The target is a haemophore haem-binding domain-containing protein from the Telluria group.

Target sequence: MKLRNISLATMLSVIACTVAAQAPAPAPAAQQTSATCVKQKLSSESLVSELLDEPAAREVLYKHVPALKGSDQFDMARSMPLRAIQPYAEETFTDKVLDAIDADLAKLPVCK

Starting nanobody, numbered sequentially along the chain: QVKLEESGGGLVQAGGSLRLSCAASGRTFSTYNMGWFRQTPGKERELVAAIISFNGDTHYADSVKGRFTISRDNAKSTVYLQMNSLKPEDTAVYYCAAQRLLSDKYYWGPGTQVTVSS

Folding the sequences together gives this model.
Amino acid sequence: MKLRNISLATMLSVIACTVAAQAPAPAPAAQQTSATCVKQKLSSESLVSELLDEPAAREVLYKHVPALKGSDQFDMARSMPLRAIQPYAEETFTDKVLDAIDADLAKLPVCK
Amino acid sequence: QVKLEESGGGLVQAGGSLRLSCAASGRTFSTYNMGWFRQTPGKERELVAAIISFNGDTHYADSVKGRFTISRDNAKSTVYLQMNSLKPEDTAVYYCAAQRLLSDKYYWGPGTQVTVSS
């Protein structure tokens, strides 16, 4: 079995990364504005797949529930509305958490 | 909370079959992911099979794929492990486990011994 083995890559601190910070200067903020729009209005009633497949919405989820990042269990729920998961994950998806997610999702602009 | 109790373990010859049952008590059985783990002395428990609460998807350890089948009956609050083509290396204590989605907390049964003789 391939274990679900998300090791936090814990630091080997301090090897100051003098690796030539070869990240070339990225494209500017205009990309961020375009990249943050979503295809449709999103909320906790949206499918998990719709939220995860939109980078801006995915980051909202990870902000509120960091444990979702890399979670195979959550990936398996892609066909469910986010709020429908609550009975299965009551300790994680409380009303407060879902309402906070809704508030942040509502701020995401819809593309044309 | 959920309380779990396994049954159906025992001694079986290699190539034989056993069916394990795990009876759960609690009102919300249908919302728990259920799984079977096994453990031999000196080793950590390993996942054998799991069935996901919200969609019924199943997952198996590579060593048991094609031989073991997990299923659940929500009306009876019971999860099953059908074990076919048993090998001596399947000898272990088998534990039923329950977990809420995204939770690190597992609820465990006391375990049932499965011994496969050659």

All structures and binding effects here come from computation, not from measurement.

## Round 1: positions 54, 99 and 101

The starting nanobody, the first template, receives Phe54→Trp in CDR2 and Gln99→Leu and Leu101→Asn in CDR3. Predicted affinity falls sharply. In the template, Phe54 lies against target Met76, Ala77, Met80 and Tyr88, while Gln99 only grazes target Gln73. Leu101 nestles among target Gln73, Tyr88 and Ala89 and shares a backbone hydrogen bond with Tyr88. The variant cannot be placed reliably. A polar amide may suit Leu101's largely nonpolar site poorly, and tryptophan may crowd the methionines.

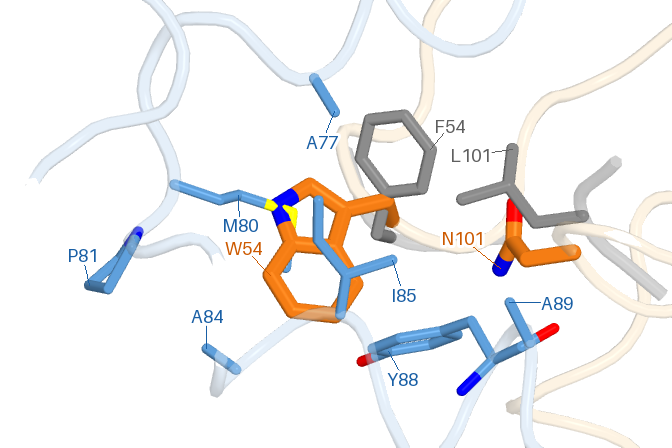
Phe54→Trp and Leu101→Asn laid onto the template's pose near target Met80 and Tyr88, with old side chains gray, new ones orange and target residues blue. In every panel, a dashed line is a polar contact in that particular model; a bond that most other predictions lack is treated as absent in the text.

## Round 2: positions 31, 99 and 101

Thr31→Pro in CDR1 joins Gln99→Ser and Leu101→Asn. The set is predicted to weaken binding greatly. The template's Thr31 rests on target Pro87 and Tyr88, but no dependable pose shows what proline does there. Losing leucine's hydrophobic surface is again a suspect, though proline could also distort CDR1.

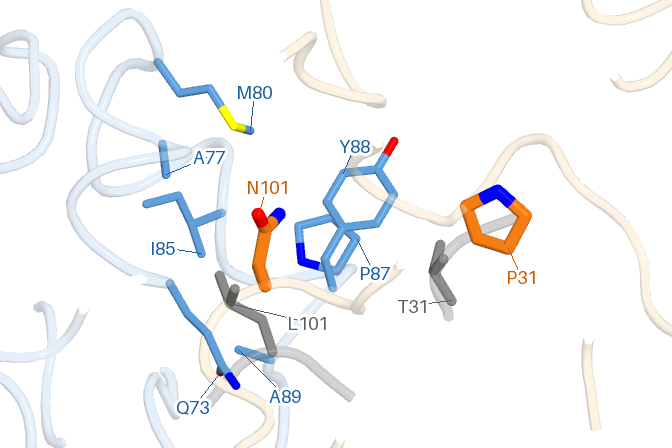
Leu101→Asn and Thr31→Pro with target Gln73, Pro87, Tyr88 and Ala89.

## Round 3: positions 31 and 101

With Thr31→Trp and Leu101→Ile, predicted affinity drops steeply. Both original residues touch target Tyr88, and the variant finds no convincing fit. Isoleucine is as hydrophobic as leucine but branches nearer the backbone, so shape may matter at 101. The bulk of Trp31 could equally be responsible.

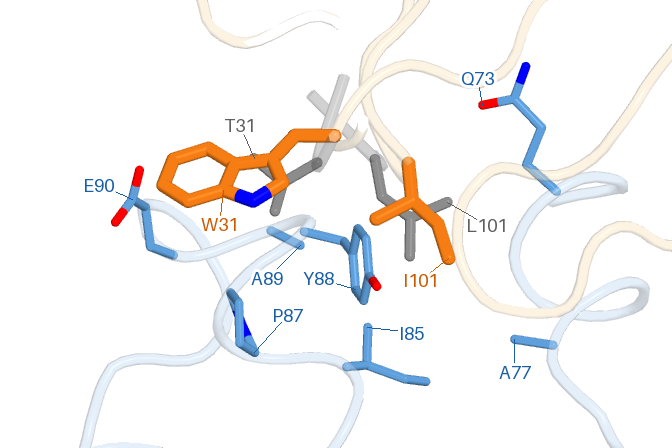
Leu101→Ile and Thr31→Trp beside target Gln73, Pro87 and Tyr88.

## Round 4: positions 53 and 54

The CDR2 swaps Ser53→Asp and Phe54→Asn are predicted to weaken binding severely. In the template, Ser53 meets target Tyr88 and Phe54 covers the neighbouring methionines. The variant's placement is uncertain, but a carboxylate and a small amide, both preferring water, probably make a poor cover for this greasy patch.

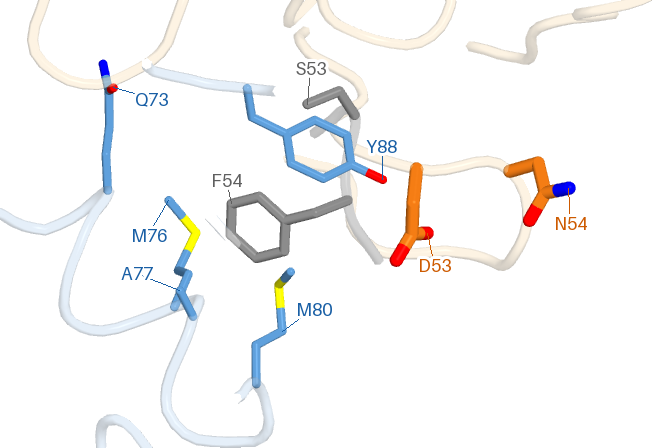
Phe54→Asn and Ser53→Asp laid onto the template's pose near target Met76, Met80 and Tyr88.

## Round 5: positions 31 and 101

Thr31→Arg is paired with Leu101→Ile. Predicted affinity falls far below the template's. No trustworthy pose replaces the original contacts around target Pro87, Tyr88 and Ala89. Ile101 has now fared badly with two different partners, but each puts a large side chain at 31, so the causes remain entangled.

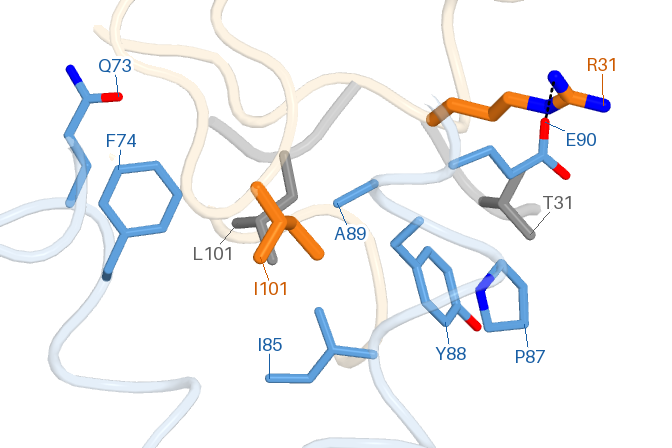
Leu101→Ile and Thr31→Arg with target Pro87, Tyr88, Ala89 and Glu90.

## Round 6: positions 100 and 103

CDR3 takes Arg100→Tyr and Ser103→Leu, and modelled binding is much weaker. The template's Arg100 forms a salt bridge with target Glu90 and a hydrogen bond to the backbone of Pro87; Ser103 brushes target Glu91. The variant has no reliable pose. Tyrosine cannot supply the positive charge, and leucine is an unlikely partner for this acidic loop.

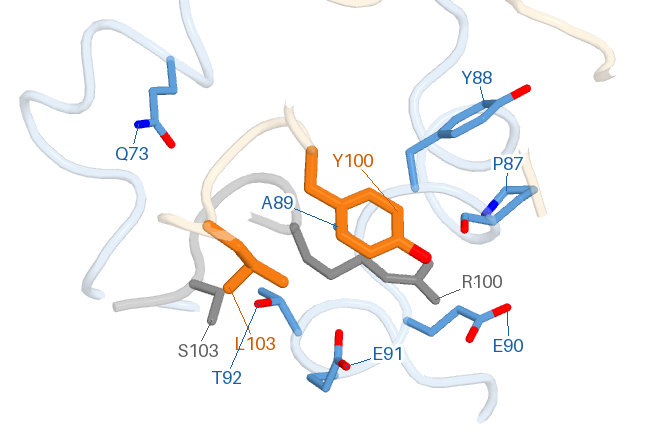
Arg100→Tyr and Ser103→Leu beside target Pro87, Glu90 and Glu91.

## Round 7: positions 53 and 54

Ser53→Glu and Phe54→Pro leave predicted affinity about level, and the template stays. Glu53 still meets target Tyr88, while Pro54 keeps Met76, Met80 and Tyr88 but loses Ala77. The pose shifts, bringing binder Leu101 and Leu102 against target Phe74, which may compensate. Set beside round 4, this suggests that nonpolar surface matters more than aromaticity at 54.

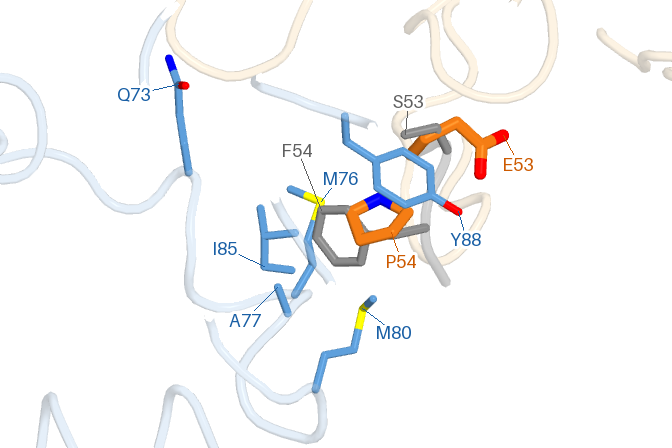
Phe54→Pro and Ser53→Glu with target Met76, Ala77, Met80 and Tyr88.

## Round 8: positions 31 and 55

Thr31→Arg comes with Asn55→Lys in CDR2. The pair is predicted to weaken binding. Thr31 originally sits against target Pro87 and Tyr88, and Asn55 skims Met76; the new contacts cannot be assigned. Long, charged side chains may suit these mostly nonpolar neighbours poorly. The loss is smaller than in round 5, hinting that Ile101 carries a cost of its own there.

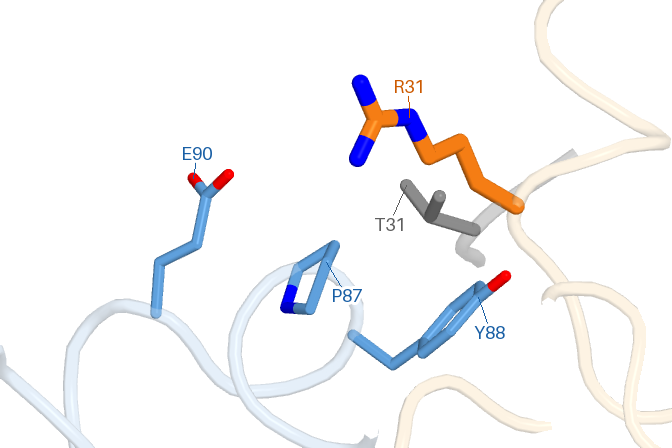
Thr31→Arg near target Pro87, Tyr88 and Glu90.

## Round 9: positions 54 and 100

Phe54→His and Arg100→Phe bring a large fall in predicted affinity. No credible pose emerges. Histidine offers a more polar ring to target Met76 and Met80, while phenylalanine can reproduce neither arginine's salt bridge to Glu90 nor its side-chain hydrogen bonding. Either swap could explain the fall.

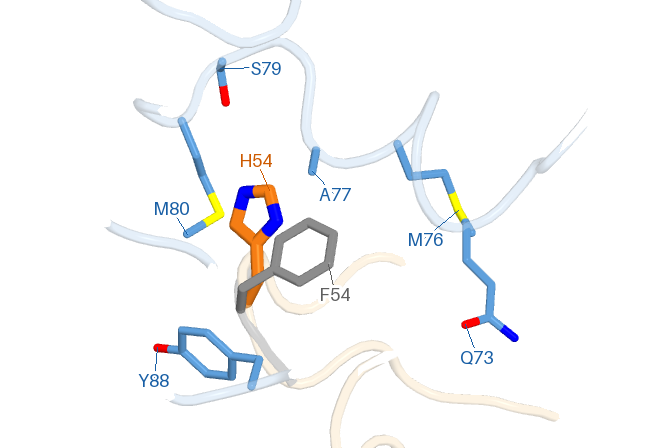
Phe54→His laid onto the template's pose beside target Met76, Met80 and Tyr88.

## Round 10: positions 30, 33 and 103

Ser30→Gly and Asn33→Phe in CDR1 accompany Ser103→Tyr. Binding is predicted to weaken greatly. The original residues make only glancing contact with target Tyr88, Gln73 and Glu91, respectively, and the variant's pose is unresolved, so the contacts do not explain this result. There may simply be too little room for the new rings.

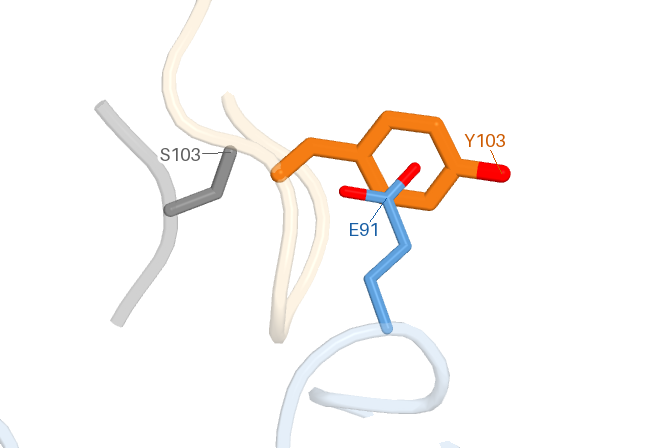
Ser103→Tyr laid onto the template's pose next to target Glu91.

## Round 11: positions 31 and 103

After Thr31→Ile and Ser103→His, predicted affinity falls. Both swaps replace a small hydroxyl-bearing side chain with a larger one, the first beside target Pro87 and Tyr88, the second near Glu91. Without a dependable pose, a preference for small polar residues here remains an inference.

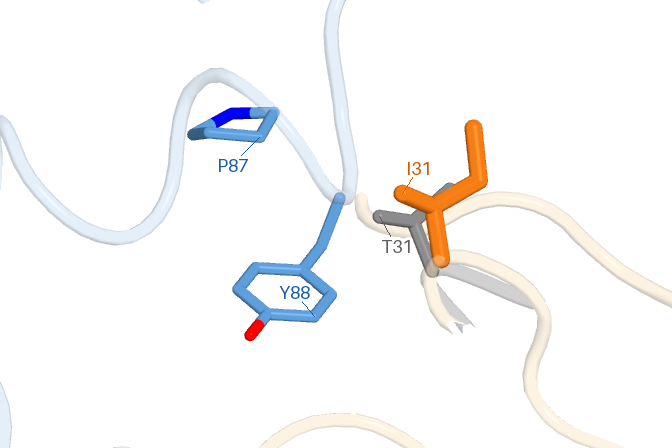
Thr31→Ile laid onto the template's pose by target Pro87 and Tyr88.

## Round 12: positions 33, 53 and 100

Asn33→Gln, Ser53→Ala and Arg100→Lys are together predicted to strengthen binding, and all three enter the template. Where Asn33 grazes target Gln73, the longer Gln33 reaches target Leu12. Ala53 keeps the contact with target Tyr88, so that contact needs no hydroxyl. Lys100 preserves both the Glu90 salt bridge and the hydrogen bond to Pro87's backbone. The gain may come from added contact while the charge pair is conserved, but no single swap can claim it.

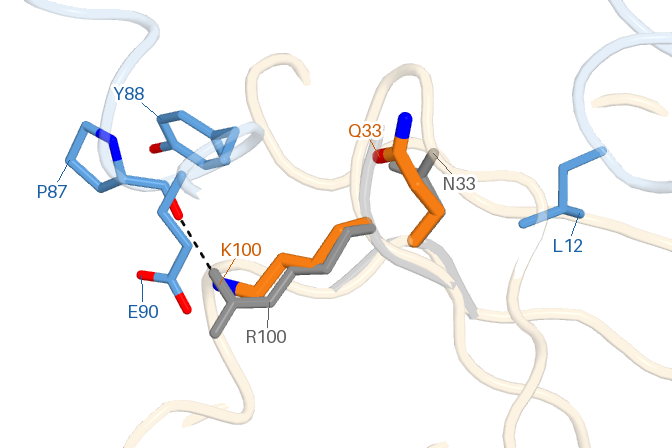
Arg100→Lys and Asn33→Gln, with the old binder laid onto the new pose, near target Leu12, Pro87 and Glu90.

## Round 13: positions 35 and 100

The new template receives Gly35→Ser in CDR1 and Lys100→Trp. Predicted affinity plunges. Gly35 has no lasting target contact, whereas Lys100 holds target Glu90 and Pro87, and the variant cannot be positioned with confidence. Every aromatic tried at 100 accompanies a large loss, which points to the missing charge, although Ser35 might also disturb the nanobody itself.

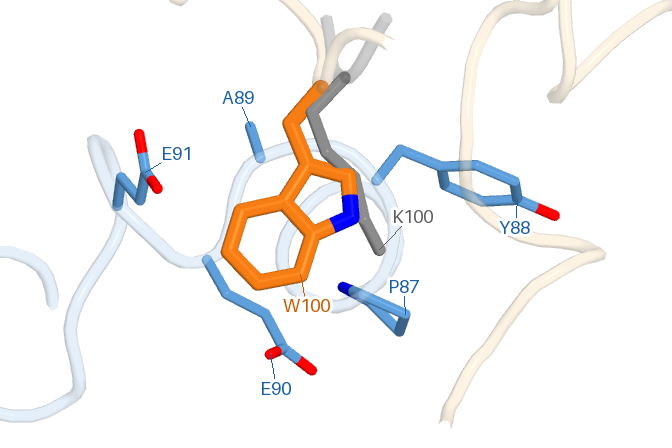
Lys100→Trp with target Pro87, Tyr88 and Glu90.

## Round 14: positions 57 and 102

Asp57→Ser in CDR2 is combined with Leu102→Trp in CDR3. Predicted affinity rises, and both swaps are carried forward. Leu102 contacts target Leu68, Thr92 and Phe93, with a backbone hydrogen bond to Gln73. Trp102 keeps the side-chain contacts, extends to Ala67, Phe74, Ile85 and Ala89, and hydrogen-bonds to Ser71 instead.

The pose shifts, and binder Ser103 settles against target Glu91. Ser57 just reaches target Met76, where Asp57 has no steady partner. The likeliest source of the gain is the indole filling a hydrophobic pocket that leucine only partly occupies, though the swaps are not tested separately.

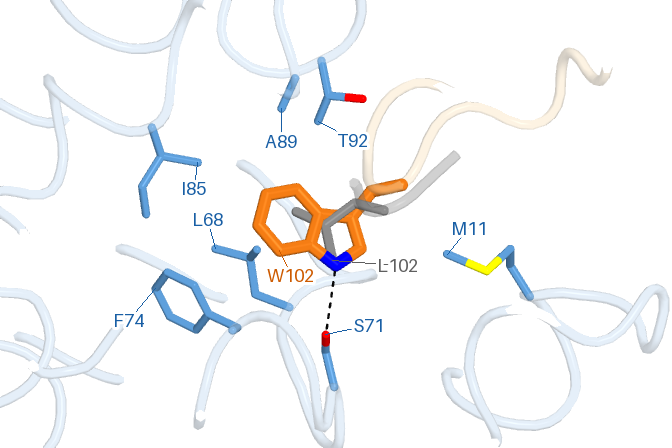
Leu102→Trp among target Leu68, Ser71, Phe74, Ile85 and Thr92.

## Round 15: positions 53, 58 and 101

Ala53→His and Thr58→Glu in CDR2, with Leu101→Ile, are predicted to weaken binding drastically. The template's Ala53 and Leu101 both lean on target Tyr88, while Thr58 makes no consistent contact. The variant yields no firm pose. Histidine may crowd the tyrosine, and another loss with Ile101 adds to the suspicion that leucine's shape matters.

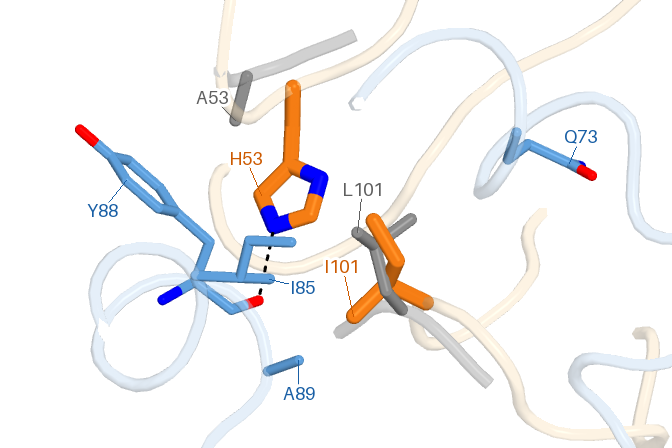
Leu101→Ile and Ala53→His around target Gln73, Tyr88 and Ala89.

## Round 16: positions 28 and 52

With Thr28→Gly in CDR1 and Ile52→Leu in CDR2, predicted affinity rises, and the variant becomes the template. Ile52 by now touches target Gln73; Leu52 reaches both Gln73 and Met76. Gly28 gives up threonine's faint contact with target Glu90. Moving the branch outward at 52 plausibly improves the fit against the methionine, though a more flexible CDR1 could contribute.

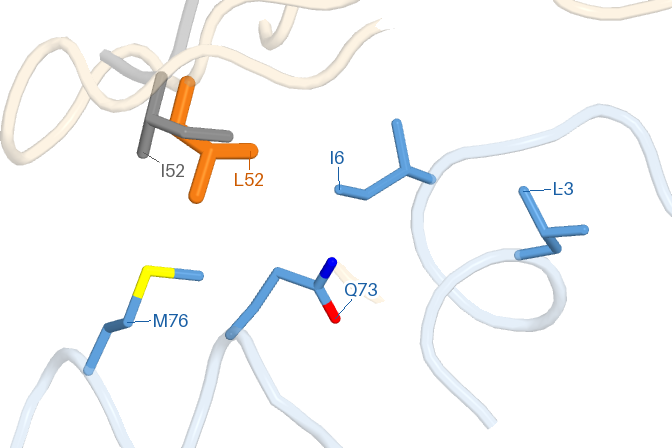
Ile52→Leu near target Leu3, Ile6, Gln73 and Met76.

## Round 17: positions 55 and 103

Asn55→Phe and Ser103→Glu lower predicted affinity by a wide margin. In the template, Ser103 hydrogen-bonds to target Glu91, and Asn55 lies at the fringe of Met76. The variant's pose is uncertain, but Glu103 would probably be repelled by the acidic loop. A cost from Phe55 cannot be excluded.

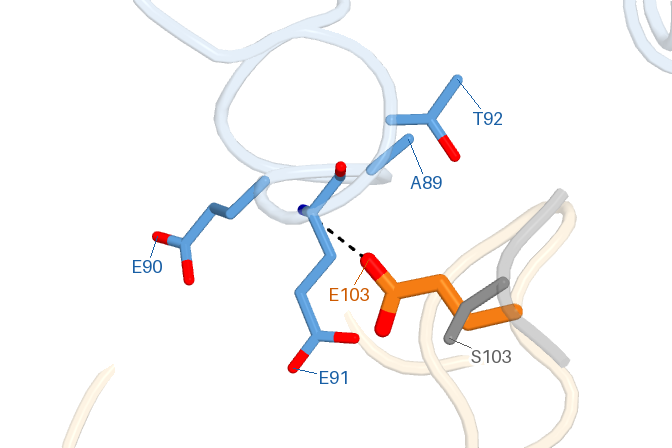
Ser103→Glu beside target Glu90, Glu91 and Thr92.

## The resulting design

The best design is the round 16 template, carrying Thr28→Gly, Asn33→Gln, Ile52→Leu, Ser53→Ala, Asp57→Ser, Arg100→Lys and Leu102→Trp. It is predicted to bind far more strongly than the start, and its modelled interface is moderately confident.

Final sequence: QVKLEESGGGLVQAGGSLRLSCAASGRGFSTYQMGWFRQTPGKERELVAAILAFNGSTHYADSVKGRFTISRDNAKSTVYLQMNSLKPEDTAVYYCAAQKLWSDKYYWGPGTQVTVSS

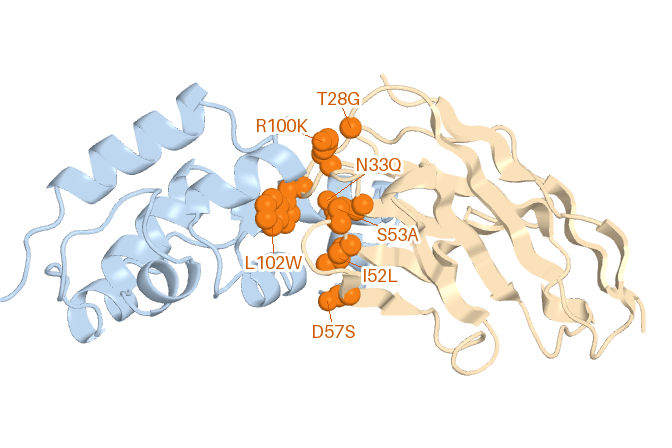
The whole final complex, with the target pale blue, the binder pale orange and side chains that differ from the start as orange spheres.

## What this target wants

The predictions favor an interface built around CDR3. Binder position 100 wants a positive side chain, lysine or arginine, for target Glu90 and the Pro87 backbone. Leucine at 101 fits beside target Tyr88 and pairs with its backbone. Tryptophan at 102 occupies the pocket lined by target Leu68, Phe74, Ile85 and Phe93, and a small serine at 103 hydrogen-bonds to Glu91.

In CDR2, the predictions favor nonpolar cover for the target's Met76 and Met80 patch, supplied by Leu52 and Phe54. Compact Thr31 and Ala53 flank target Tyr88, although Glu53 is tolerated together with Pro54. Further support comes from binder Lys105 against target Glu91, and from binder Phe37 and Tyr106 against target Leu8, none of which is varied.

The predictions disfavor aromatics at 100, asparagine or isoleucine at 101, larger or acidic residues at 103, proline or larger residues at 31, and asparagine, histidine or tryptophan at 54. Because every round combines swaps, these are patterns across variants rather than isolated effects.